# Substitutions at the interface of a nanobody and a Streptomyces DUF7683 protein

Target, a DUF7683 domain-containing protein from Streptomyces (possibly a single domain of it): MSCLITSYRIDSDFPDGETDVSDLDVRVLADLIGVPTDRLVDVYRLEERHTAVLGPLTGIEFDLGTREYFLEAVAD

Starting nanobody (VHH): QVQLQESGGGLVQAGGSLRLSCAASGSISSINALGWYRQAPGKLRELVAAINTKGNTYYADSVKGRFTISRDNAKNTVYLQMNSLKAEDTAVYYCNAGQQVTYSLKQYWGQGTQVTVSS

In silico complex, binder last:
Amino acid sequence: MSCLITSYRIDSDFPDGETDVSDLDVRVLADLIGVPTDRLVDVYRLEERHTAVLGPLTGIEFDLGTREYFLEAVAD
Amino acid sequence: QVQLQESGGGLVQAGGSLRLSCAASGSISSINALGWYRQAPGKLRELVAAINTKGNTYYADSVKGRFTISRDNAKNTVYLQMNSLKAEDTAVYYCNAGQQVTYSLKQYWGQGTQVTVSS
């Protein structure tokens, strides 16, 4: 399982940051998204309810006022 | 390399309190997040609480209002104050650290400390 958190400035088609979070407990990510672990294989837009968990858990500074964030999960 | 050592577990009566400690040592620069997970027999490990370097905290719904995570940056130590303990809190508690290495967040785990809550 490979997981990235990518960020985009609002109005940009190009990412301005990424963090490889593949080493996080996959169950935590799956529960956060609301899917079984074997179905965590897509691109998910992160909302405030997600970043409220991921900020403390990862140390990533989320700013939803200026950026959009995505969890990009790929099956091995 | 980051080493994590938990302490403070034990046997406690329901309604009681415990304080867990986790000391980080080794190559501890860039630790962005510290947290506590727990695993009860026959259950999956679950995230209990987390804190980042900015002091933002997360708590699982099952522990909100009863548990408090805090961090002493000078000692590279994270604490979990557990109040109003219930039988359901019985588990091995594991310390976890997330260290930023280039573009990756690497995870480290302690060996765990047993918490047993008796009625």

The site combined a target strand (Glu18 to Asp20), the loop after it, and helical surfaces around Val28 and Pro56 to Thr58. Numbering is sequential along each chain, not Kabat or IMGT. All structures and binding effects here came from computation, not from experiment.

In the nanobody's CDR3 loop, Tyr103 and Leu105 paired backbone to backbone with target Asp20, and the Gln107 backbone hydrogen-bonded to target Asp23. Binder Ala33, Leu47, Ala50, Asn52 and Tyr58 covered the largely nonpolar helical patch. Salt bridges joined binder Arg45 to target Asp25 and binder Lys54 to target Glu61.

Every substitution was in the nanobody. Each mutant was built from and compared with the current lead, initially the starting sequence.

## 1. Asn52Thr, Leu105Tyr and Lys106Asn

The mutant carrying Asn52Thr, Leu105Tyr and Lys106Asn ranked far worse than the start and had no reliable bound structure. Originally, Asn52 had hydrogen-bonded to the backbone of target Gly55, Leu105 had rested against target Thr58, and Lys106 had grazed target Asp23. Threonine may have been too short for that bond, or tyrosine too bulky, but the effects could not be separated.

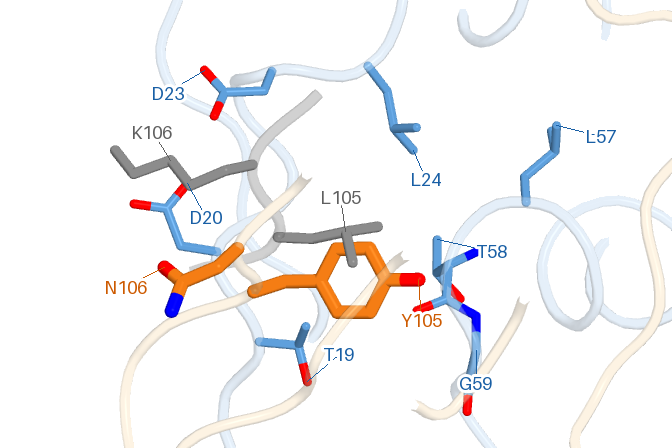
Leu105Tyr and Lys106Asn near target Asp20, Asp23 and Thr58, with old side chains in gray, new ones in orange and target residues in blue. Only one of the repeated predictions is pictured each time, with dashes for its possible hydrogen bonds; a bond that most other predictions lack is treated as absent in the text.

## 2. Asn52Tyr, Lys54Gln and Leu105Tyr

Combining Asn52Tyr, Lys54Gln and Leu105Tyr put the nanobody far behind in the prediction, with its placement uncertain. Neutral glutamine could not reproduce the salt bridge to target Glu61, and large rings replaced smaller side chains beside target Pro56 and Thr58. Crowding was one plausible cause.

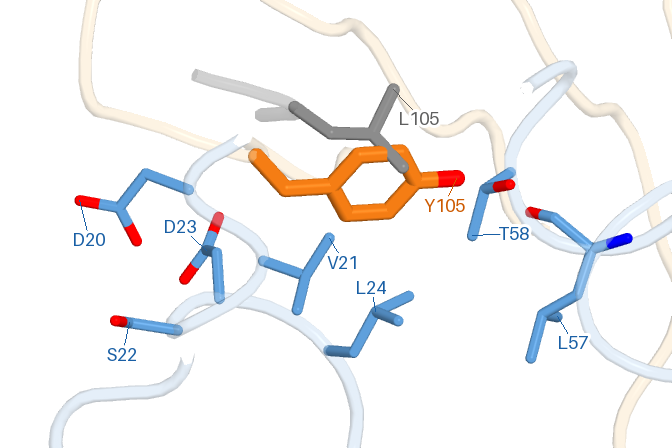
Leu105Tyr near target Asp20, Leu24 and Thr58, with the mutant overlaid on the starting pose.

## 3. Lys106Asn

On its own, Lys106Asn ranked far worse, leaving no trustworthy model of the complex. The lysine had made only marginal contact with target Asp23, so direct contacts did not explain the drop. Its positive charge may have complemented this acidic stretch at longer range, or it may have supported the shape of CDR3.

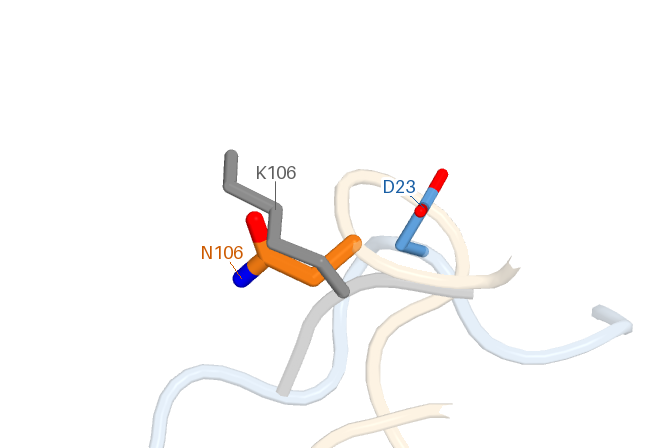
Lys106Asn beside target Asp23, superimposed on the starting pose.

## 4. Ser104Ala

Ser104Ala came out far behind the start, and its binding mode was unresolved. The serine had only brushed target Asp20, although it sat between the residues that paired with that aspartate's backbone. Since alanine lacks just the hydroxyl, that group may have helped hold the loop in position.

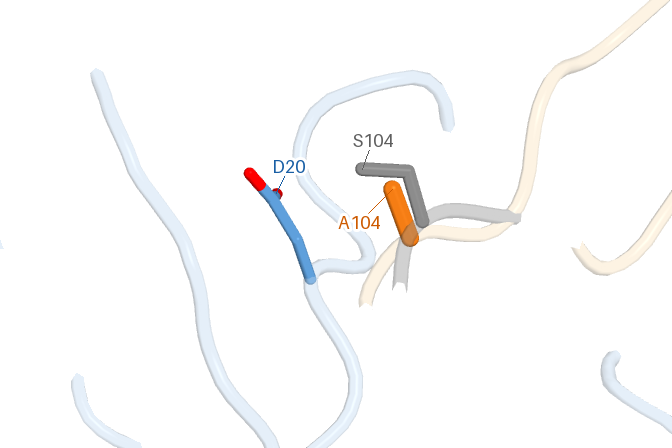
Ser104Ala next to target Asp20.

## 5. Ile51Val, Tyr58Trp and Tyr103Arg

With Ile51Val, Tyr58Trp and Tyr103Arg, the design ranked far worse. Much of the interface survived: Val51 still skimmed target Pro56, Trp58 lay on target Val53 and Pro56 as tyrosine had, and Arg103 kept the backbone bond while gaining contact with target Glu18.

However, binder Ala50 lost its contact with target Leu57. The larger tryptophan might have shifted CDR2 on the helix, though no mutant tested it alone.

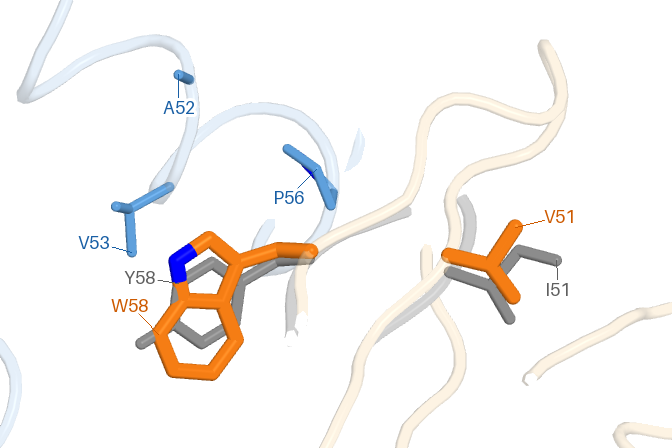
Tyr58Trp and Ile51Val with target Ala52, Val53 and Pro56.

## 6. Ala33Pro, Tyr58Ile and Gln100Thr

The prediction placed Ala33Pro, Tyr58Ile and Gln100Thr far behind, without a dependable complex. Ala33 in CDR1 had nestled against target Leu57 and Thr58, whereas Gln100 had scarcely reached target Thr19. Proline could have distorted the backbone, and isoleucine removed an aromatic face of the kind that suits a ring like target Pro56.

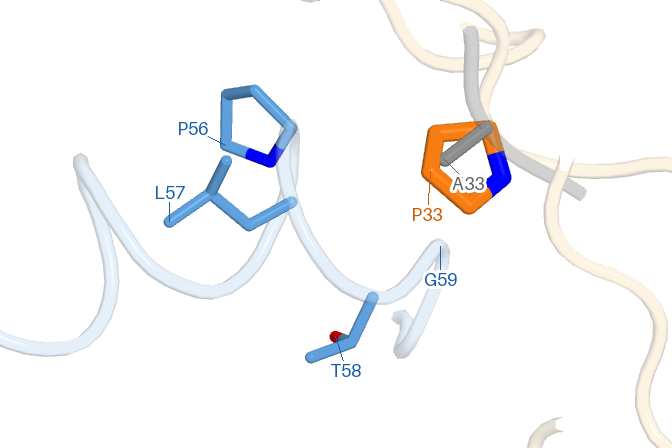
Ala33Pro beside target Pro56, Leu57, Thr58 and Gly59.

## 7. Thr57Ser

Thr57Ser ranked about level with the start and was not kept. Both threonine and serine made only glancing contact with target Pro56, suggesting that the extra methyl group at this CDR2 position contributed little.

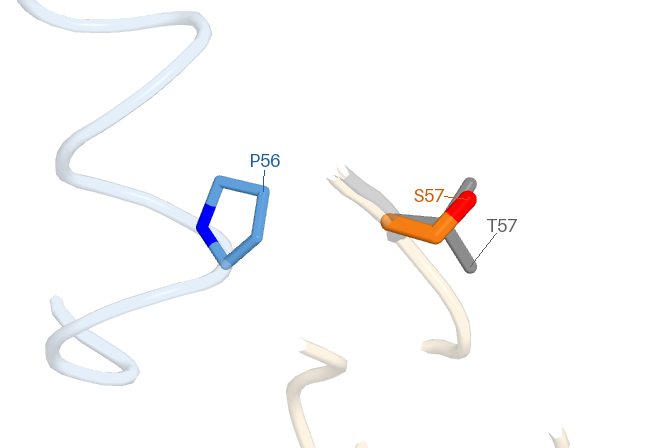
Thr57Ser near target Pro56.

## 8. Ile51Met, Tyr103Arg and Ser104Tyr

Together, Ile51Met, Tyr103Arg and Ser104Tyr ranked far worse, and the nanobody could not be placed reliably. Ile51 had been peripheral, while the other substitutions put large side chains next to each other in the segment paired with target Asp20. That pairing may have suffered, as may the internal packing around binder position 51.

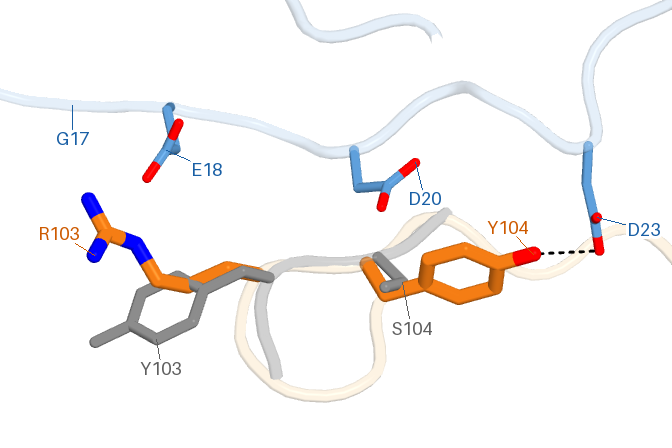
Tyr103Arg and Ser104Tyr with target Glu18, Asp20 and Asp23.

## 9. Ala33Arg

Ala33Arg alone fell far behind in the prediction and gave no convincing bound arrangement. Alanine's methyl group had fitted against target Leu57 and Thr58. A long, charged side chain probably found neither room nor an acidic partner there.

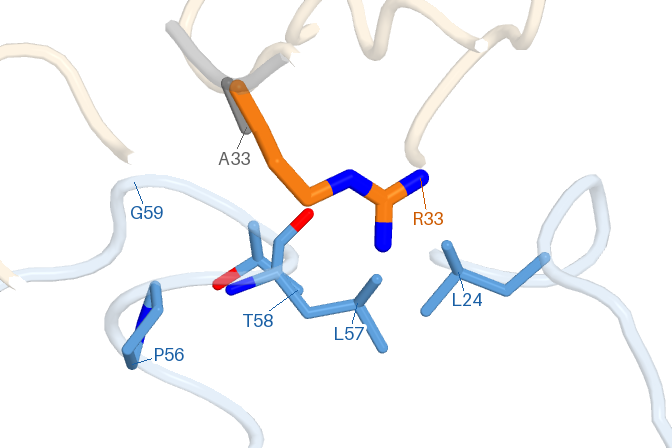
Ala33Arg overlaid on the starting pose, near target Leu24, Leu57 and Thr58.

## 10. Tyr103Leu

Tyr103Leu came out ahead of the start and became the current lead. Leucine preserved the backbone hydrogen bond with target Asp20 and added packing against target Glu18.

That new contact may have helped, but arginine had also reached Glu18 in mutant 5, so it did not guarantee a better design. Removing the aromatic ring might instead have let the loop settle more easily along the strand.

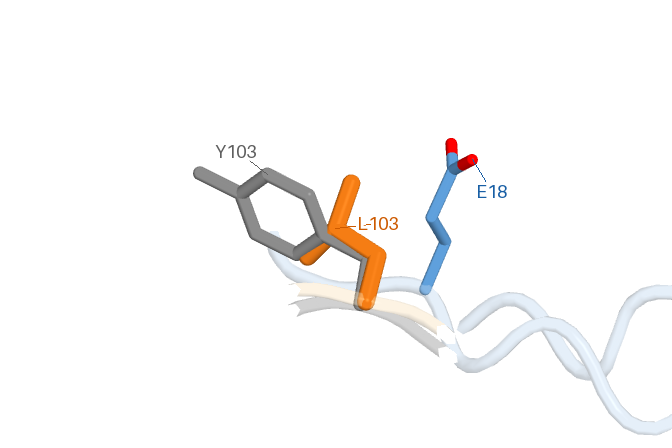
Tyr103Leu beside target Glu18.

## 11. Leu34Met, Lys54Gly and Leu103Gly

The mutant with Leu34Met, Lys54Gly and Leu103Gly ranked better than the Leu103 design, and all three substitutions were carried forward. Gly103 gave up the contact with target Glu18 but retained the backbone bond to Asp20. Gly54 lost the salt bridge to target Glu61, and Met34, like the leucine before it, had no persistent target contact. Binder Asn52 also stopped touching target Gly59.

These losses did not explain the gain, though they showed that the Glu18 and Glu61 contacts were dispensable in this combination. Glycine may have relaxed either loop, or methionine may have adjusted the nanobody's core.

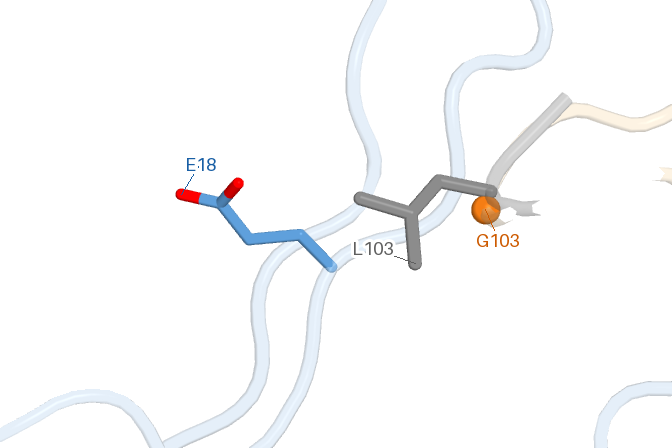
Leu103Gly next to target Glu18.

## 12. Ser30Asn, Ser104Arg and Lys106His

Ser30Asn, Ser104Arg and Lys106His together roughly tied with the current lead and were not adopted. Position 30 stayed out of the interface, and His106 grazed target Asp23 as lysine had. Arg104 leaned on target Asp20 and formed salt bridges with both Asp20 and Asp23, but binder Gln107 lost its backbone hydrogen bond to Asp23.

The gain and loss may have cancelled. In this background, at least, neither Ser104 nor Lys106 was irreplaceable.

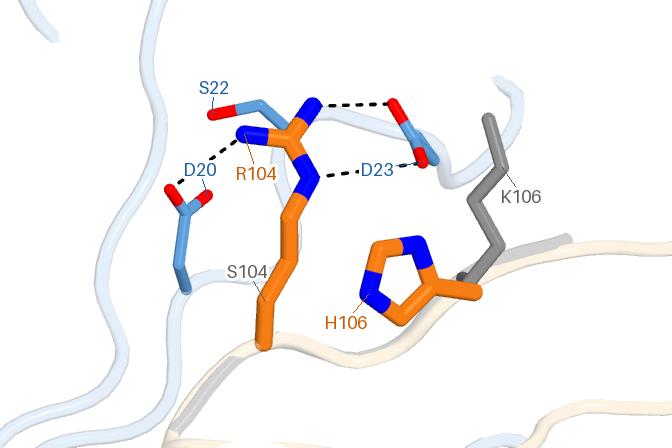
Ser104Arg and Lys106His with target Asp20, Ser22 and Asp23.

## 13. Ala50Lys, Ser104Asp and Leu105Phe

Introducing Ala50Lys, Ser104Asp and Leu105Phe left the mutant far behind the current lead, with no credible docking geometry. Ala50 had sat against target Pro56 and Leu57, a poor setting for a long cation. Asp104 brought negative charge toward target Asp20, and Phe105 added bulk near target Thr58. Any of these could have contributed.

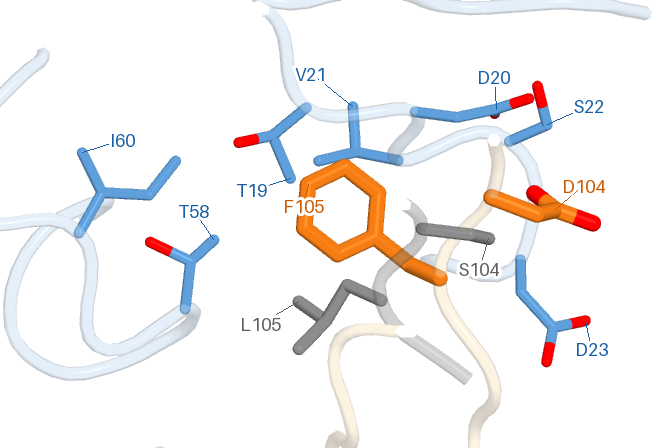
Leu105Phe and Ser104Asp superimposed on the current lead's pose, near target Asp20, Asp23 and Thr58.

## 14. Leu105Phe

By itself, Leu105Phe ranked worse than the current lead. Phenylalanine kept the backbone bond to target Asp20 and the contact with Thr58, and also reached target Val21 and Leu24. Touching more of the target was not an improvement, perhaps because the rigid ring fitted with some strain. The milder setback suggested that Ala50Lys, Ser104Asp or both had added to the damage in mutant 13.

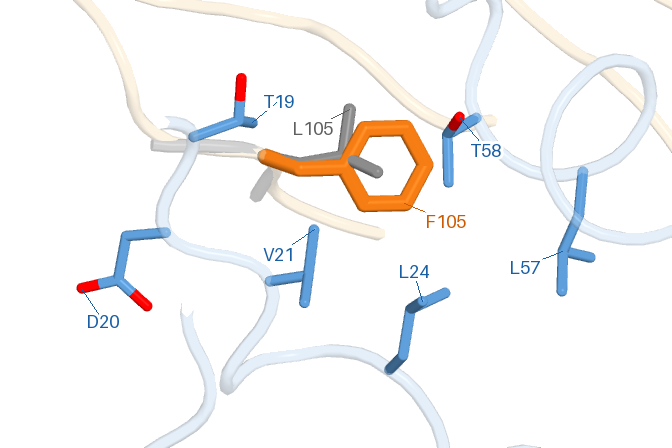
Leu105Phe among target Asp20, Val21, Leu24 and Thr58.

## 15. Ile51Tyr, Gly103Thr and Leu105Lys

A far worse ranking followed Ile51Tyr, Gly103Thr and Leu105Lys, and the complex was too uncertain to interpret. Lysine put a charge where leucine had made nonpolar contact with target Thr58. Branched threonine might also have hindered the pairing with target Asp20, and tyrosine might have crowded the base of CDR2.

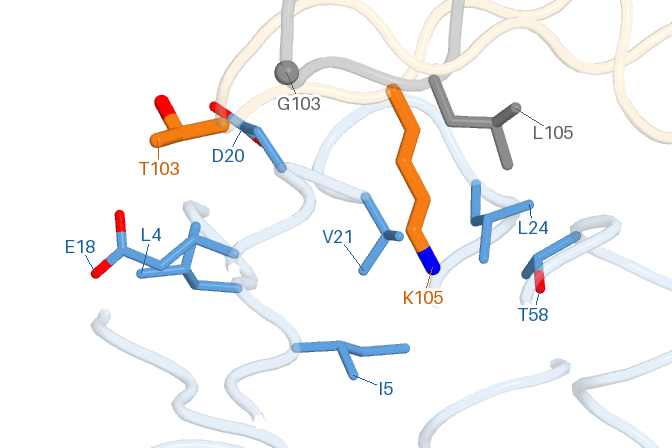
Leu105Lys and Gly103Thr laid over the current lead's pose, with target Glu18, Asp20, Leu24 and Thr58.

## 16. Thr57Arg, Gly103Thr and Leu105Ser

Thr57Arg, Gly103Thr and Leu105Ser came out far behind in the prediction, which settled on no clear binding mode. Position 57 had only skirted target Pro56, while small, polar serine probably could not replace leucine against target Thr58. Because Gly103Thr appeared both here and in mutant 15, position 105 could not take sole blame in either.

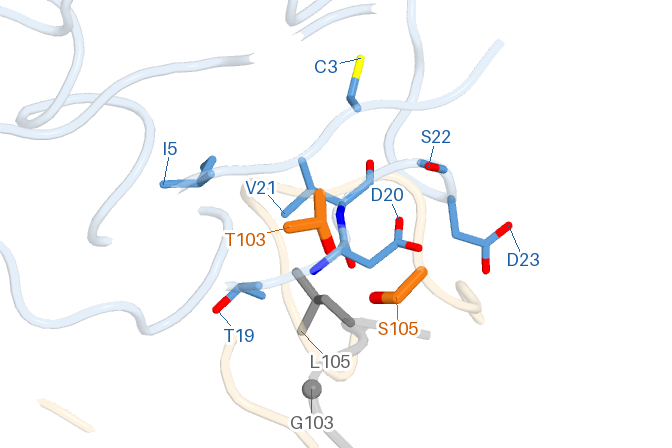
Leu105Ser and Gly103Thr overlaid on the current lead's pose, near target Thr19, Asp20 and Val21.

## 17. Asn32Ile, Asn52Arg and Leu105Tyr

The combination of Asn32Ile, Asn52Arg and Leu105Tyr ranked far worse and lacked a reliable complex. Asn32 had lightly touched target Thr58 and Gly59. Arginine was probably too long to reproduce the Asn52 hydrogen bond to target Gly55, and tyrosine brought a ring to the position where phenylalanine had already been unfavorable.

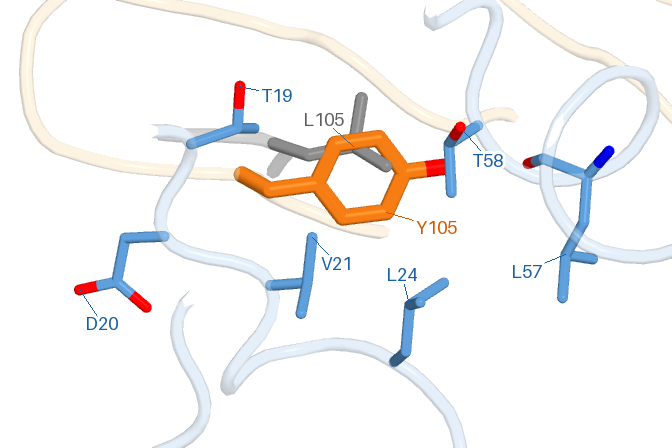
Leu105Tyr superimposed on the current lead's pose, with target Val21, Leu24, Leu57 and Thr58.

## The final design and the target's preferences

Mutant 11 was the best overall and ranked far better than the start, with a confidently predicted interface. Its net substitutions were Leu34Met, Lys54Gly and Tyr103Gly.

Final nanobody: QVQLQESGGGLVQAGGSLRLSCAASGSISSINAMGWYRQAPGKLRELVAAINTGGNTYYADSVKGRFTISRDNAKNTVYLQMNSLKAEDTAVYYCNAGQQVTGSLKQYWGQGTQVTVSS

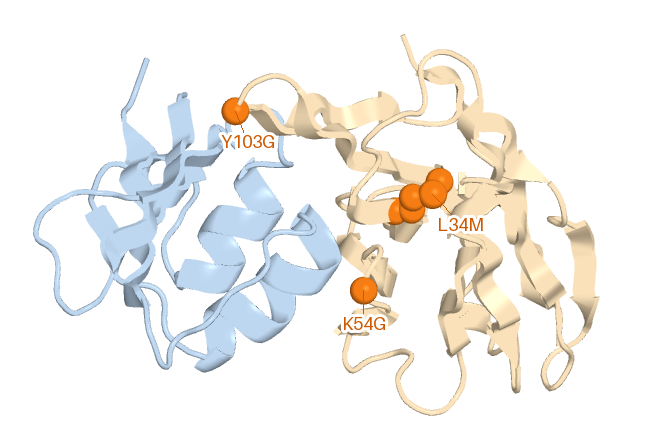
The final complex, with the target in pale blue, the nanobody in pale orange and the substituted positions as orange spheres.

Along the target's strand and acidic loop, the predictions favored backbone hydrogen bonds from binder positions 103 and 105 to Asp20, and from Gln107 to Asp23. Position 103 did better with leucine than tyrosine, and better again with glycine when accompanied by Met34 and Gly54. Leucine remained the best choice at 105. Positions 104 and 106 suited serine and lysine, or arginine and histidine together, whereas Ser104Ala and Lys106Asn were each very costly.

Over the helical patch, the best-ranked designs kept small side chains at binder positions 33 and 50, Asn52 for its bond to the target backbone, and Tyr58 against target Val53 and Pro56. Framework Leu44, Arg45 and Leu47 met target Arg27, Asp25 and Val28 respectively, but were never varied.

The predictions argued most directly against arginine at 33 and phenylalanine at 105. With less certainty, since the substitutions came in groups, they also disfavored a charge at 50, a polar side chain at 105, and replacing Asn52 or Tyr58.